Interviewer: The target is a bacterial response regulator, or possibly one domain of it: MPLRWLGDDAVKPLPAVKPAGRSDFSGHRVLIVEDNDLNMEIALEFLQSLGLVCEGAENGRRAVEMFNASAPGHYEMILMDVRMPVMNGYEATREIRRLAREDARQIPIVAMTADAFSSDIKMALNAGMNEHLSKPVSIERLQEVLGQWL

The starting design is this minibinder: MKLTRREEIRRVLRVLRELARQGVLRPENFEREVKRLFPELGEELREYPAANGEDFESFYRLMYGAR

Computed backbone of the complex, before any changes:
Amino acid sequence: MPLRWLGDDAVKPLPAVKPAGRSDFSGHRVLIVEDNDLNMEIALEFLQSLGLVCEGAENGRRAVEMFNASAPGHYEMILMDVRMPVMNGYEATREIRRLAREDARQIPIVAMTADAFSSDIKMALNAGMNEHLSKPVSIERLQEVLGQWL
Amino acid sequence: MKLTRREEIRRVLRVLRELARQGVLRPENFEREVKRLFPELGEELREYPAANGEDFESFYRLMYGAR
């Protein structure tokens, strides 16, 4: 029977878990957007332990306001919870991406999701997000994402 | 005068981290001690997503493990 596709191994062995990479992100400022007080404080502990300067927004509307009021380059990444009241993370991302400022289209926006369903990932990409993190967020996963985008 | 919800949570997390550093708080006693000392946090931790559905011990490993 002839092969009808390039038969490269579609399932590769996963690499061995590597030690945590870069652990010092001093001098970088991030905006974290999370409506749940416990989740916010846990994320802040992790981010601050990595040396980040962090500011928090309690919903998507506030995130858009804080970003728009900031100088270009003030925030280097946004960690955006996708499911929030007032304005969800997808809506907030779309509003940020429409702003008439140089960094609005390029700033890394990382979705924080409770689920790893493909529909959530597709919605995040369609809204203009660059990456995703599953909750609960681990420091190891944060280090990977921060190292990729900062 | 009055602490915000977030300030209260921040203080509790600091206490738990210090107790874990001192070895007083361990994975096997974490649920009992959190529920005894901070009952409101114990309820919120039940709602916190955990990778394996072992809420308190998984949360301990997330926060204080591998150290």
């Amino acid at each position: 029977m002839p092969l009808r596709w390039l038969g490269d191994d579609a399932v590769k062995p996963l690499p061995a878990v590597k030690p945590a990479g870069r652990s010092d992100f001093s001098g970088h400022r991030v905006l974290i957007v999370e409506d749940n007080d416990l989740n916010m404080e846990i994320a802040l502990e992790f981010l601050q332990s990595l040396g980040l300067v962090c500011e928090g927004a309690e919903n998507g509307r506030r995130a858009v306001e804080m970003f728009n009021a900031s100088a270009p380059g003030h925030y280097e990444m946004i960690l955006m919870d996708v499911r929030m009241p007032v304005m969800n993370g997808y809506e907030a991302t779309r509003e940020i991406r429409r702003l008439a400022r140089e960094d609005a289209r390029q700033i890394p926006i990382v979705a924080m999701t409770a689920d790893a369903f493909s529909s959530d990932i597709k919605m995040a990409l369609n809204a203009g997000m660059n990456e995703h993190l599953s909750k609960p967020v681990s420091i190891e996963r944060l280090q990977e994402v921060l190292g990729q985008w900062l | 005068m009055k602490l915000t919800r977030r300030e209260e949570i921040r203080r509790v997390l600091r206490v738990l981290r210090e107790l874990a550093r001192q070895g007083v708080l361990r994975p096997e006693n974490f649920e009992r001690e959190v529920k005894r000392l901070f009952p409101e946090l114990g309820e919120e931790l039940r709602e916190y997503p955990a990778a394996n559905g072992e809420d308190f011990e998984s949360f301990y490993r997330l926060m204080y493990g591998a150290r």

Designer: Every structure and binding outcome here is predicted from modelled complexes of target and binder, not measured.

Interviewer: Would a variant with I9M, L41I and Y48F be expected to beat the starting design at binding?

Designer: Probably not; it would fall far short. Originally, the binder's I9 rests against the target's D37, L38 and E41, its L41 against L38, and its Y48 against N39 and I42. The variant has no reliable placement on the target. These mutations are conservative, so the fit may depend on exact shape or on the tyrosine hydroxyl.

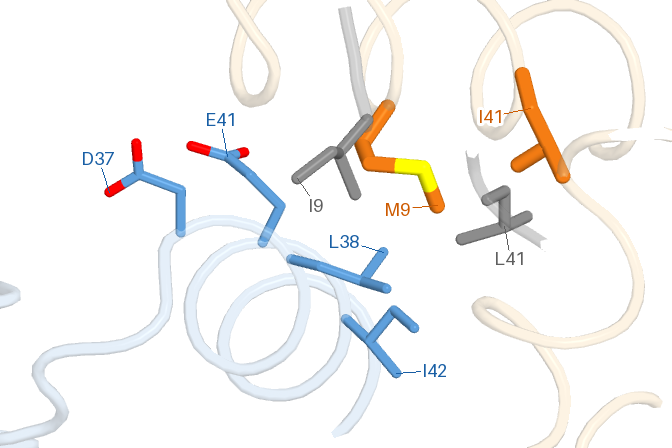
I9M and L41I near target D37, L38, E41 and I42, with old side chains gray, new ones orange and target residues blue. These views use one predicted model apiece and draw its polar contacts as dashes; the text follows the consensus of the predictions, so the two can differ.

Interviewer: Are Q22E, E54M and L62M likely to reinforce the interaction?

Designer: Yes, likely reinforced. The binder's M62 keeps leucine's contact with target F46 and also reaches I139, which may suit a long, flexible, nonpolar side chain. Binder Y48 picks up target L38, although the binder's L41, F59 and M63 lose some packing. Positions 22 and 54 make no lasting contact before or after, but cannot be denied a share of the credit. All three mutations carry forward.

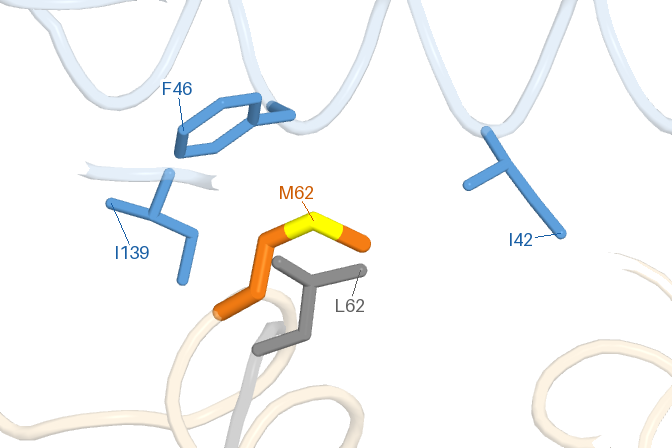
L62M near target I42, F46 and I139, with the old binder laid onto the new pose.

Interviewer: Relative to the best design so far, do L45P, Y48F and F59L give a tighter or looser binder?

Designer: Far looser, by prediction, with no dependable pose. Binder Y48 lies against the target's L38, N39 and I42, while binder L45 and F59 only graze that patch. Proline lacks the backbone NH that a helix uses for hydrogen bonding, so it could disrupt helix 3, which carries Y48.

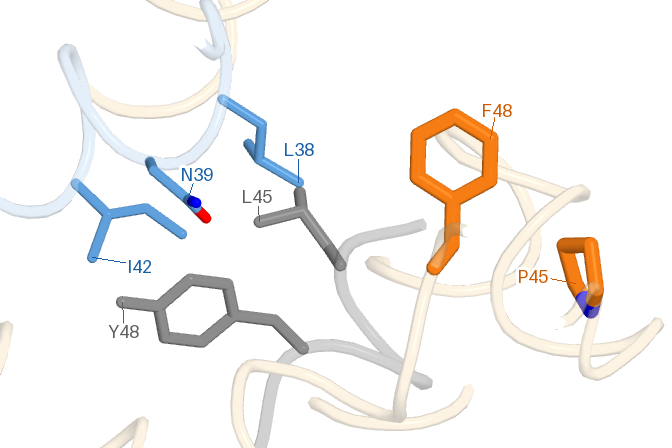
Y48F and L45P laid onto the earlier pose, near target L38, N39 and I42.

Interviewer: Pick the word for binding with L13E and N52K: stronger or weaker?

Designer: Much weaker, in a prediction that cannot settle on a complex. Binder L13 nestles against the target's E41, I42 and E45, so glutamate there would bring negative charge between two acids. Binder N52 only skims target N39 and P136, and lysine might be repelled by the target's nearby K135.

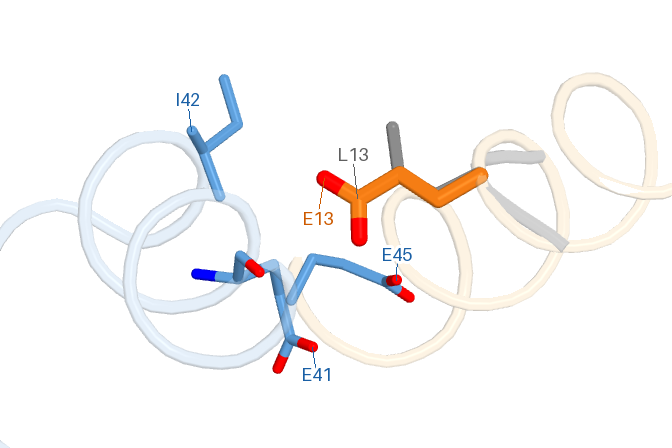
L13E laid onto the earlier pose, near target E41, I42 and E45.

Interviewer: If built, would a variant with I9M, L13N and M54W outdo the best design so far?

Designer: It is expected to fall far short, and no clear binding arrangement emerges. The binder's I9 and L13 flank target E41 from successive turns of helix 1. Asparagine is neutral, so position 13 may need nonpolar surface as well as freedom from repulsion. Binder M54, in a loop, has no steady contact to lose.

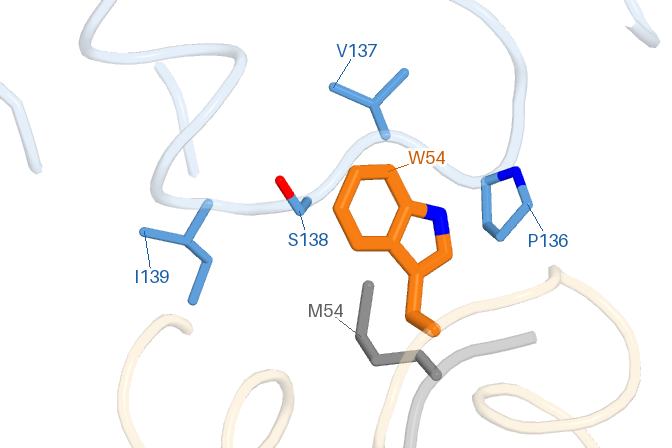
M54W laid onto the earlier pose, near target P136, V137, S138 and I139.

Interviewer: Should E44M and N52Y strengthen the interaction?

Designer: Yes, the predicted gain is large. Binder E44 only brushes target L38, whereas methionine settles against it, matching one nonpolar side chain with another. Binder Y52 lies against the target's K135 and P136, plausibly because a broad ring covers lysine's carbon chain and proline's ring better than asparagine can. Binder Y48 also gains target P136 and binder F59 regains I42, while binder M62 loses I139. The pair carries forward, sharing the credit.

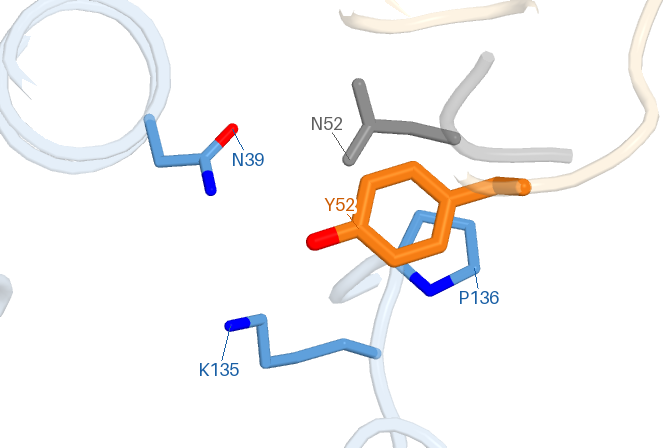
N52Y near target N39, K135 and P136.

Interviewer: Is the R10E and L45Y variant tighter or looser than the best design so far?

Designer: It is modelled as far looser. Binder R10 forms a salt bridge with target E41, whereas glutamate hardly reaches it and probably repels it. Binder Y45 keeps leucine's contact with target L38, but binder M62 comes away from F46.

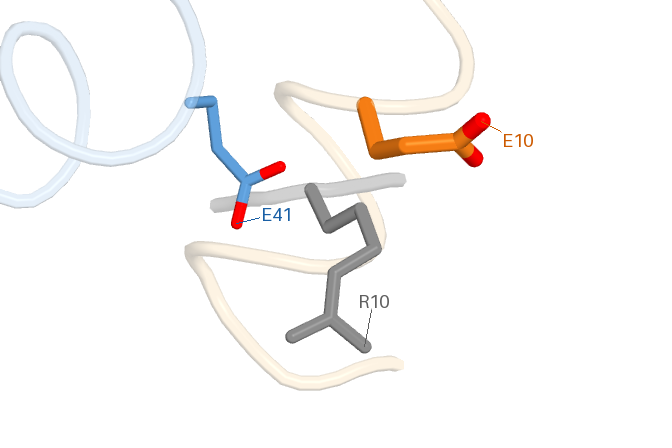
R10E near target E41.

Interviewer: Stronger or weaker with R10N and Y48H?

Designer: Much weaker is the prediction, with no trustworthy pose. Asparagine lacks the charge and reach of binder R10 for pairing with target E41. Binder Y48 spans the target's L38, N39, I42 and P136, and the smaller, more polar histidine may cover them poorly.

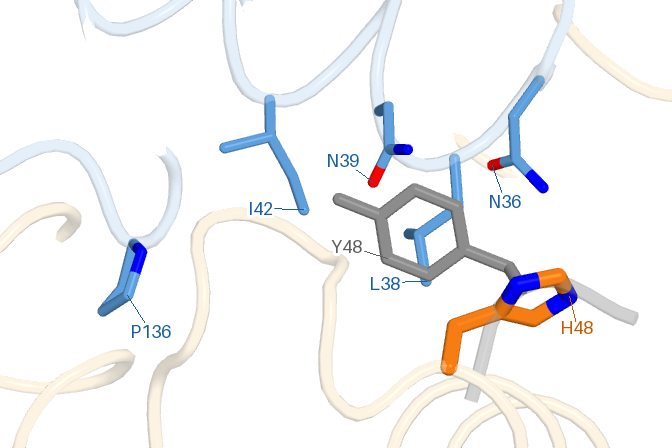
Y48H near target L38, N39, I42 and P136.

Interviewer: Would L13R, Y52L and M54Q bind better than the best design so far?

Designer: Probably far worse; the model finds no convincing placement. Arginine might seem suited to the target's E41 and E45, but binder L13 also touches nonpolar I42. The other mutations replace the binder's Y52 ring against target K135 and P136, and its M54, which now rests on P136 too. Any of these could be responsible.

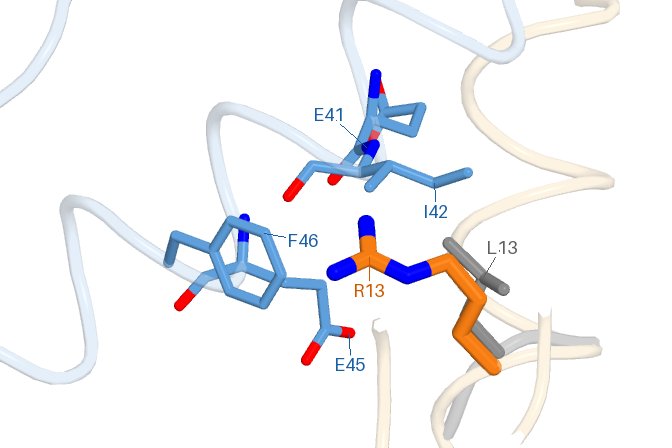
L13R laid onto the earlier pose, near target E41, I42, E45 and F46.

Interviewer: Is the interaction likely to benefit from M44V, M54W and M62F?

Designer: No, it is likely to suffer badly. Locally things look reasonable: binder V44 still meets target L38, W54 moves from P136 to I42, and F62 adds I139 to F46. Binder R5 even gains a salt bridge to target D37. But the pose shifts, and binder Y48 loses the target's L38, N39 and I42. The bulkier rings may gain their contacts at the expense of this central one.

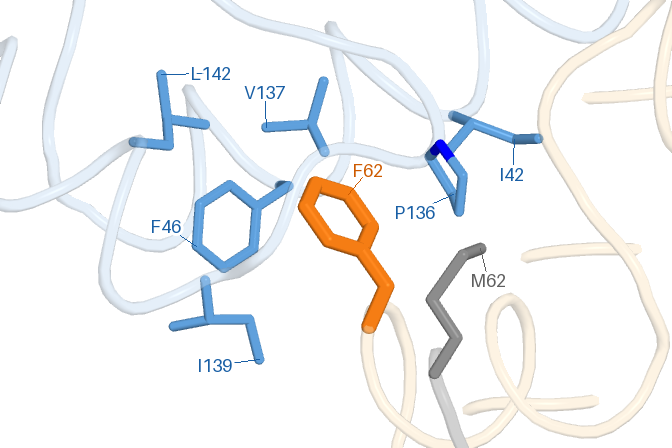
M62F near target I42, F46 and I139.

Interviewer: Tighter or looser with R5N and R10H?

Designer: Much looser, as computed. Binder R5 leans on target D37, while asparagine makes no lasting contact. Binder H10 scarcely reaches target E41, losing the salt bridge, and binder Y48 slips off P136. Both replacements are shorter and largely neutral, which probably suits this acidic patch poorly.

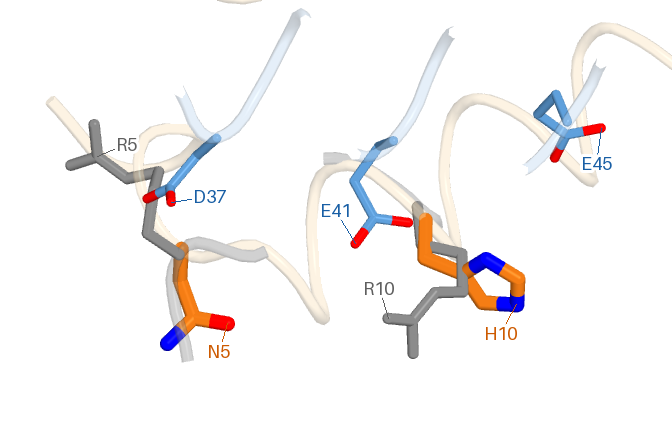
R10H and R5N near target D37, E41 and E45.

Interviewer: Which describes binding with I9V, L45E and M62W, stronger or weaker?

Designer: Predicted binding is far weaker, and the placement is uncertain. Valine shortens binder I9 where it meets the target's D37, L38 and E41. Glutamate replaces binder L45 with a charge beside nonpolar target L38, and tryptophan may crowd the spot where binder M62 meets target F46.

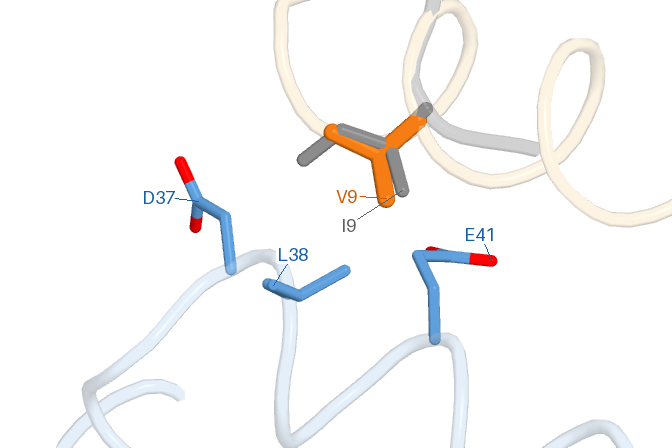
I9V laid onto the earlier pose, near target D37, L38 and E41.

Interviewer: Would R6W with Y52Q overtake the best design so far?

Designer: It would probably fall well short. Binder R6 lies along the target's D37, M40 and E41 and forms salt bridges with E41 and E58. Tryptophan touches D37, L38 and E41 but has no charge to offer. Binder Q52 only grazes target K135 and P136. The pose shifts, and binder I9 loses target D37 and L38, so the damage seems to spread beyond the mutated sites.

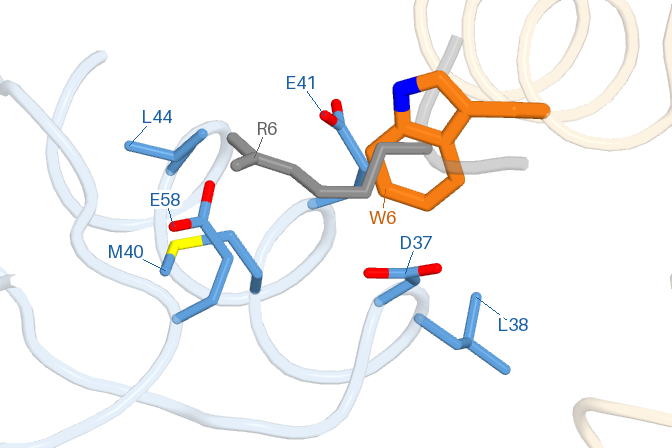
R6W near target D37, L38, M40, E41 and E58.

Interviewer: Are R6K and R10H likely to reinforce the interaction?

Designer: No, they are likely to undermine it severely. Binder K6 keeps target D37 and the bridge to E58, but loses M40 and E41. Binder H10 hydrogen-bonds to E41, so neither position now gives that acid a salt bridge. Binder Y48 and M62 also lose target L38 and F46, respectively. Arginine's long reach and broad charged tip may matter beyond charge alone.

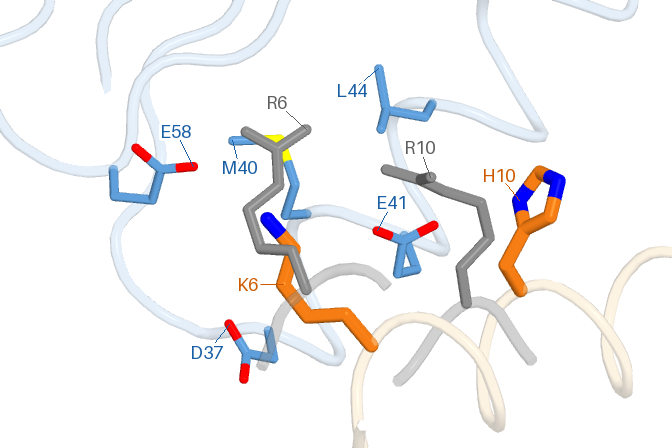
R6K and R10H near target D37, M40, E41 and E58.

Interviewer: Is the variant with I9M, M44K and Y52E tighter or looser?

Designer: Far looser by prediction, without a credible pose. Binder I9 and M44 both cover target L38, and lysine brings charge to that nonpolar contact. Glutamate at binder position 52 could in principle pair with target K135, but gives up the ring against P136.

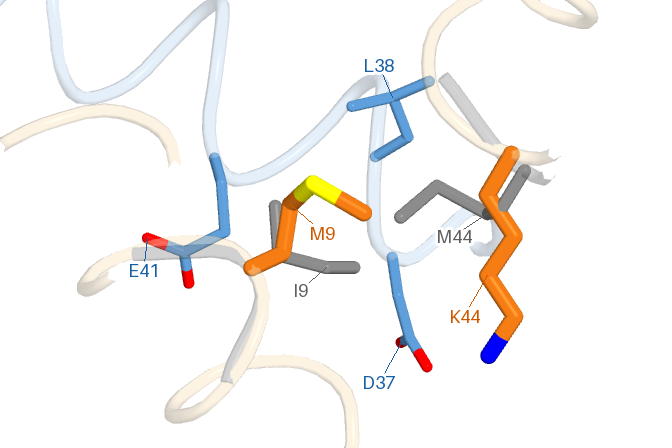
I9M and M44K laid onto the earlier pose, near target D37, L38 and E41.

Interviewer: Stronger or weaker for R6M, Y52E and M62F?

Designer: Expected to be much weaker, with no well-defined complex. Methionine cannot reproduce binder R6's salt bridges to target E41 and E58. The binder also loses its Y52 ring against target K135 and P136, and gets a stiffer side chain facing F46, so the cause cannot be narrowed down.

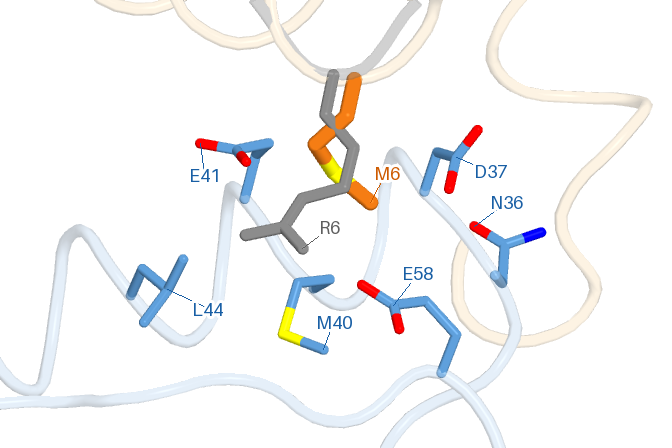
R6M laid onto the earlier pose, near target D37, M40, E41 and E58.

Interviewer: Could R10F, Y48F and R67F beat the best design so far at binding?

Designer: Probably not, by a wide margin; no reliable pose appears. Phenylalanine removes binder R10's charge beside target E41 and binder Y48's hydroxyl in the patch around target N39. It might suit target I139, which the binder's terminal R67 touches, but no benefit shows. Each variant with Y48F has fared badly, though always with other mutations present.

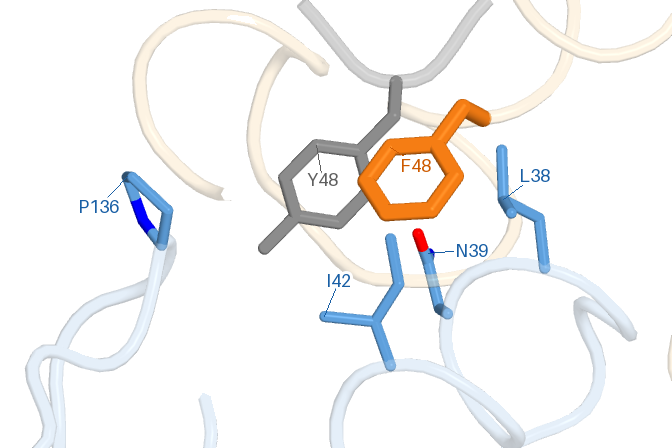
Y48F laid onto the earlier pose, near target L38, N39, I42 and P136.

Interviewer: Are R26T, P49L and R61L likely to strengthen the interaction?

Designer: Yes, likely strengthened. None of these binder positions holds a steady target contact before or after, so their contacts do not explain it. Elsewhere, binder Y52 gains a hydrogen bond to target N39 and binder M63 meets E45, while binder Y48 loses P136. Replacing proline may steady helix 3, which carries Y52, but that is an inference. All three carry forward.

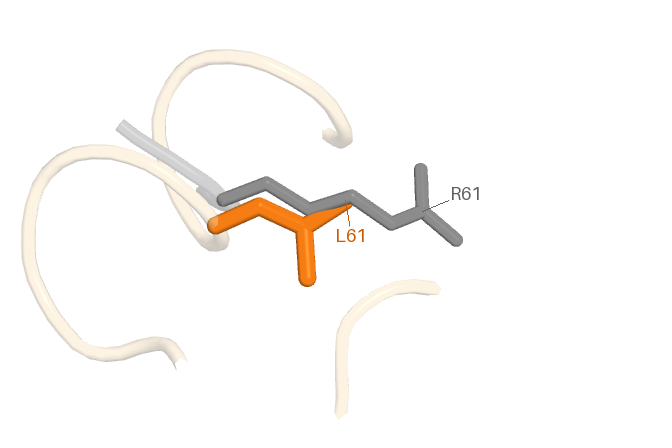
R61L, with no target residue close enough to be drawn.

Interviewer: Relative to the best design so far, is the K2P, L41T and Y52N variant tighter or looser?

Designer: Looser, the model predicts. Binder position 2 stays clear of the target, and T41 loses leucine's faint touch on target L38. Binder Y52 hydrogen-bonds to target N39 and K135 and lies against K135 and P136, whereas asparagine keeps only P136. That lost reach is a plausible cause, though it is not isolated.

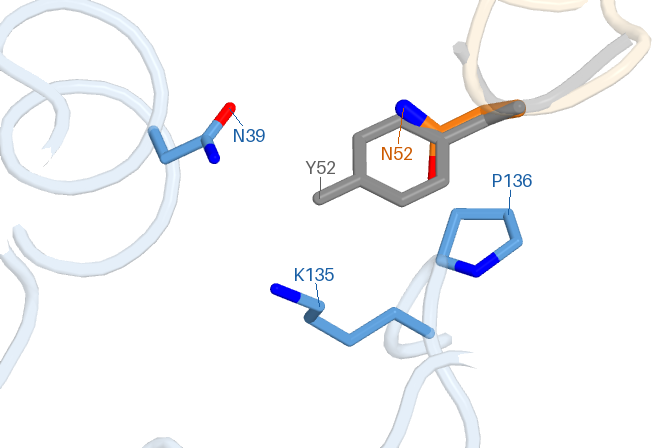
Y52N near target N39, K135 and P136.

Interviewer: Which design comes out best overall?

Designer: The one carrying Q22E, R26T, E44M, P49L, N52Y, E54M, R61L and L62M. It is predicted to bind far better than the start, with a confidently modelled interface. Its sequence is: MKLTRREEIRRVLRVLRELAREGVLTPENFEREVKRLFPELGEMLREYLAAYGMDFESFYLMMYGAR

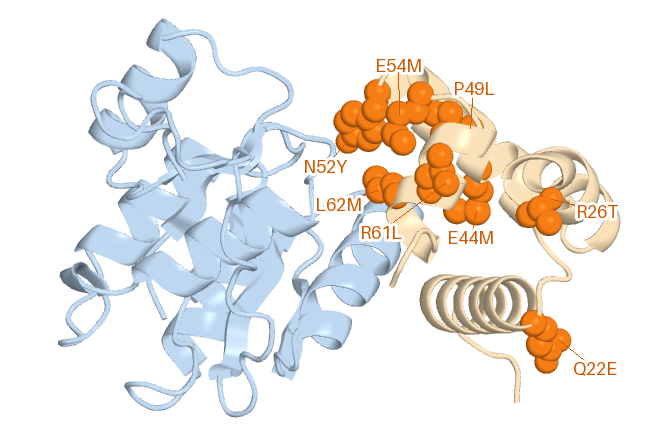
The final complex, with the target pale blue, the binder pale orange and side chains that differ from the start as orange spheres.

Interviewer: What does this target want from a binder?

Designer: The predictions favor arginines at binder positions 5, 6, 10 and 17, forming salt bridges with the target's D37, E41 and E45, with nonpolar I9 and L13 packed among them. On binder helix 3, they favor M44 against target L38, Y48 across L38, N39 and I42, and Y52 combining ring packing and hydrogen bonds around N39, K135 and P136. The binder's loop residue M54 adds to the cover on target P136, and its F59, M62 and M63 supply nonpolar surface for target I42 and F46.

They disfavor neutralizing or reversing the charges facing target E41, putting polar side chains in the nonpolar contacts, replacing either interface tyrosine, and adding bulky rings at binder positions 54 and 62. Because the mutations come in groups, these preferences are better supported as a pattern than at any single position.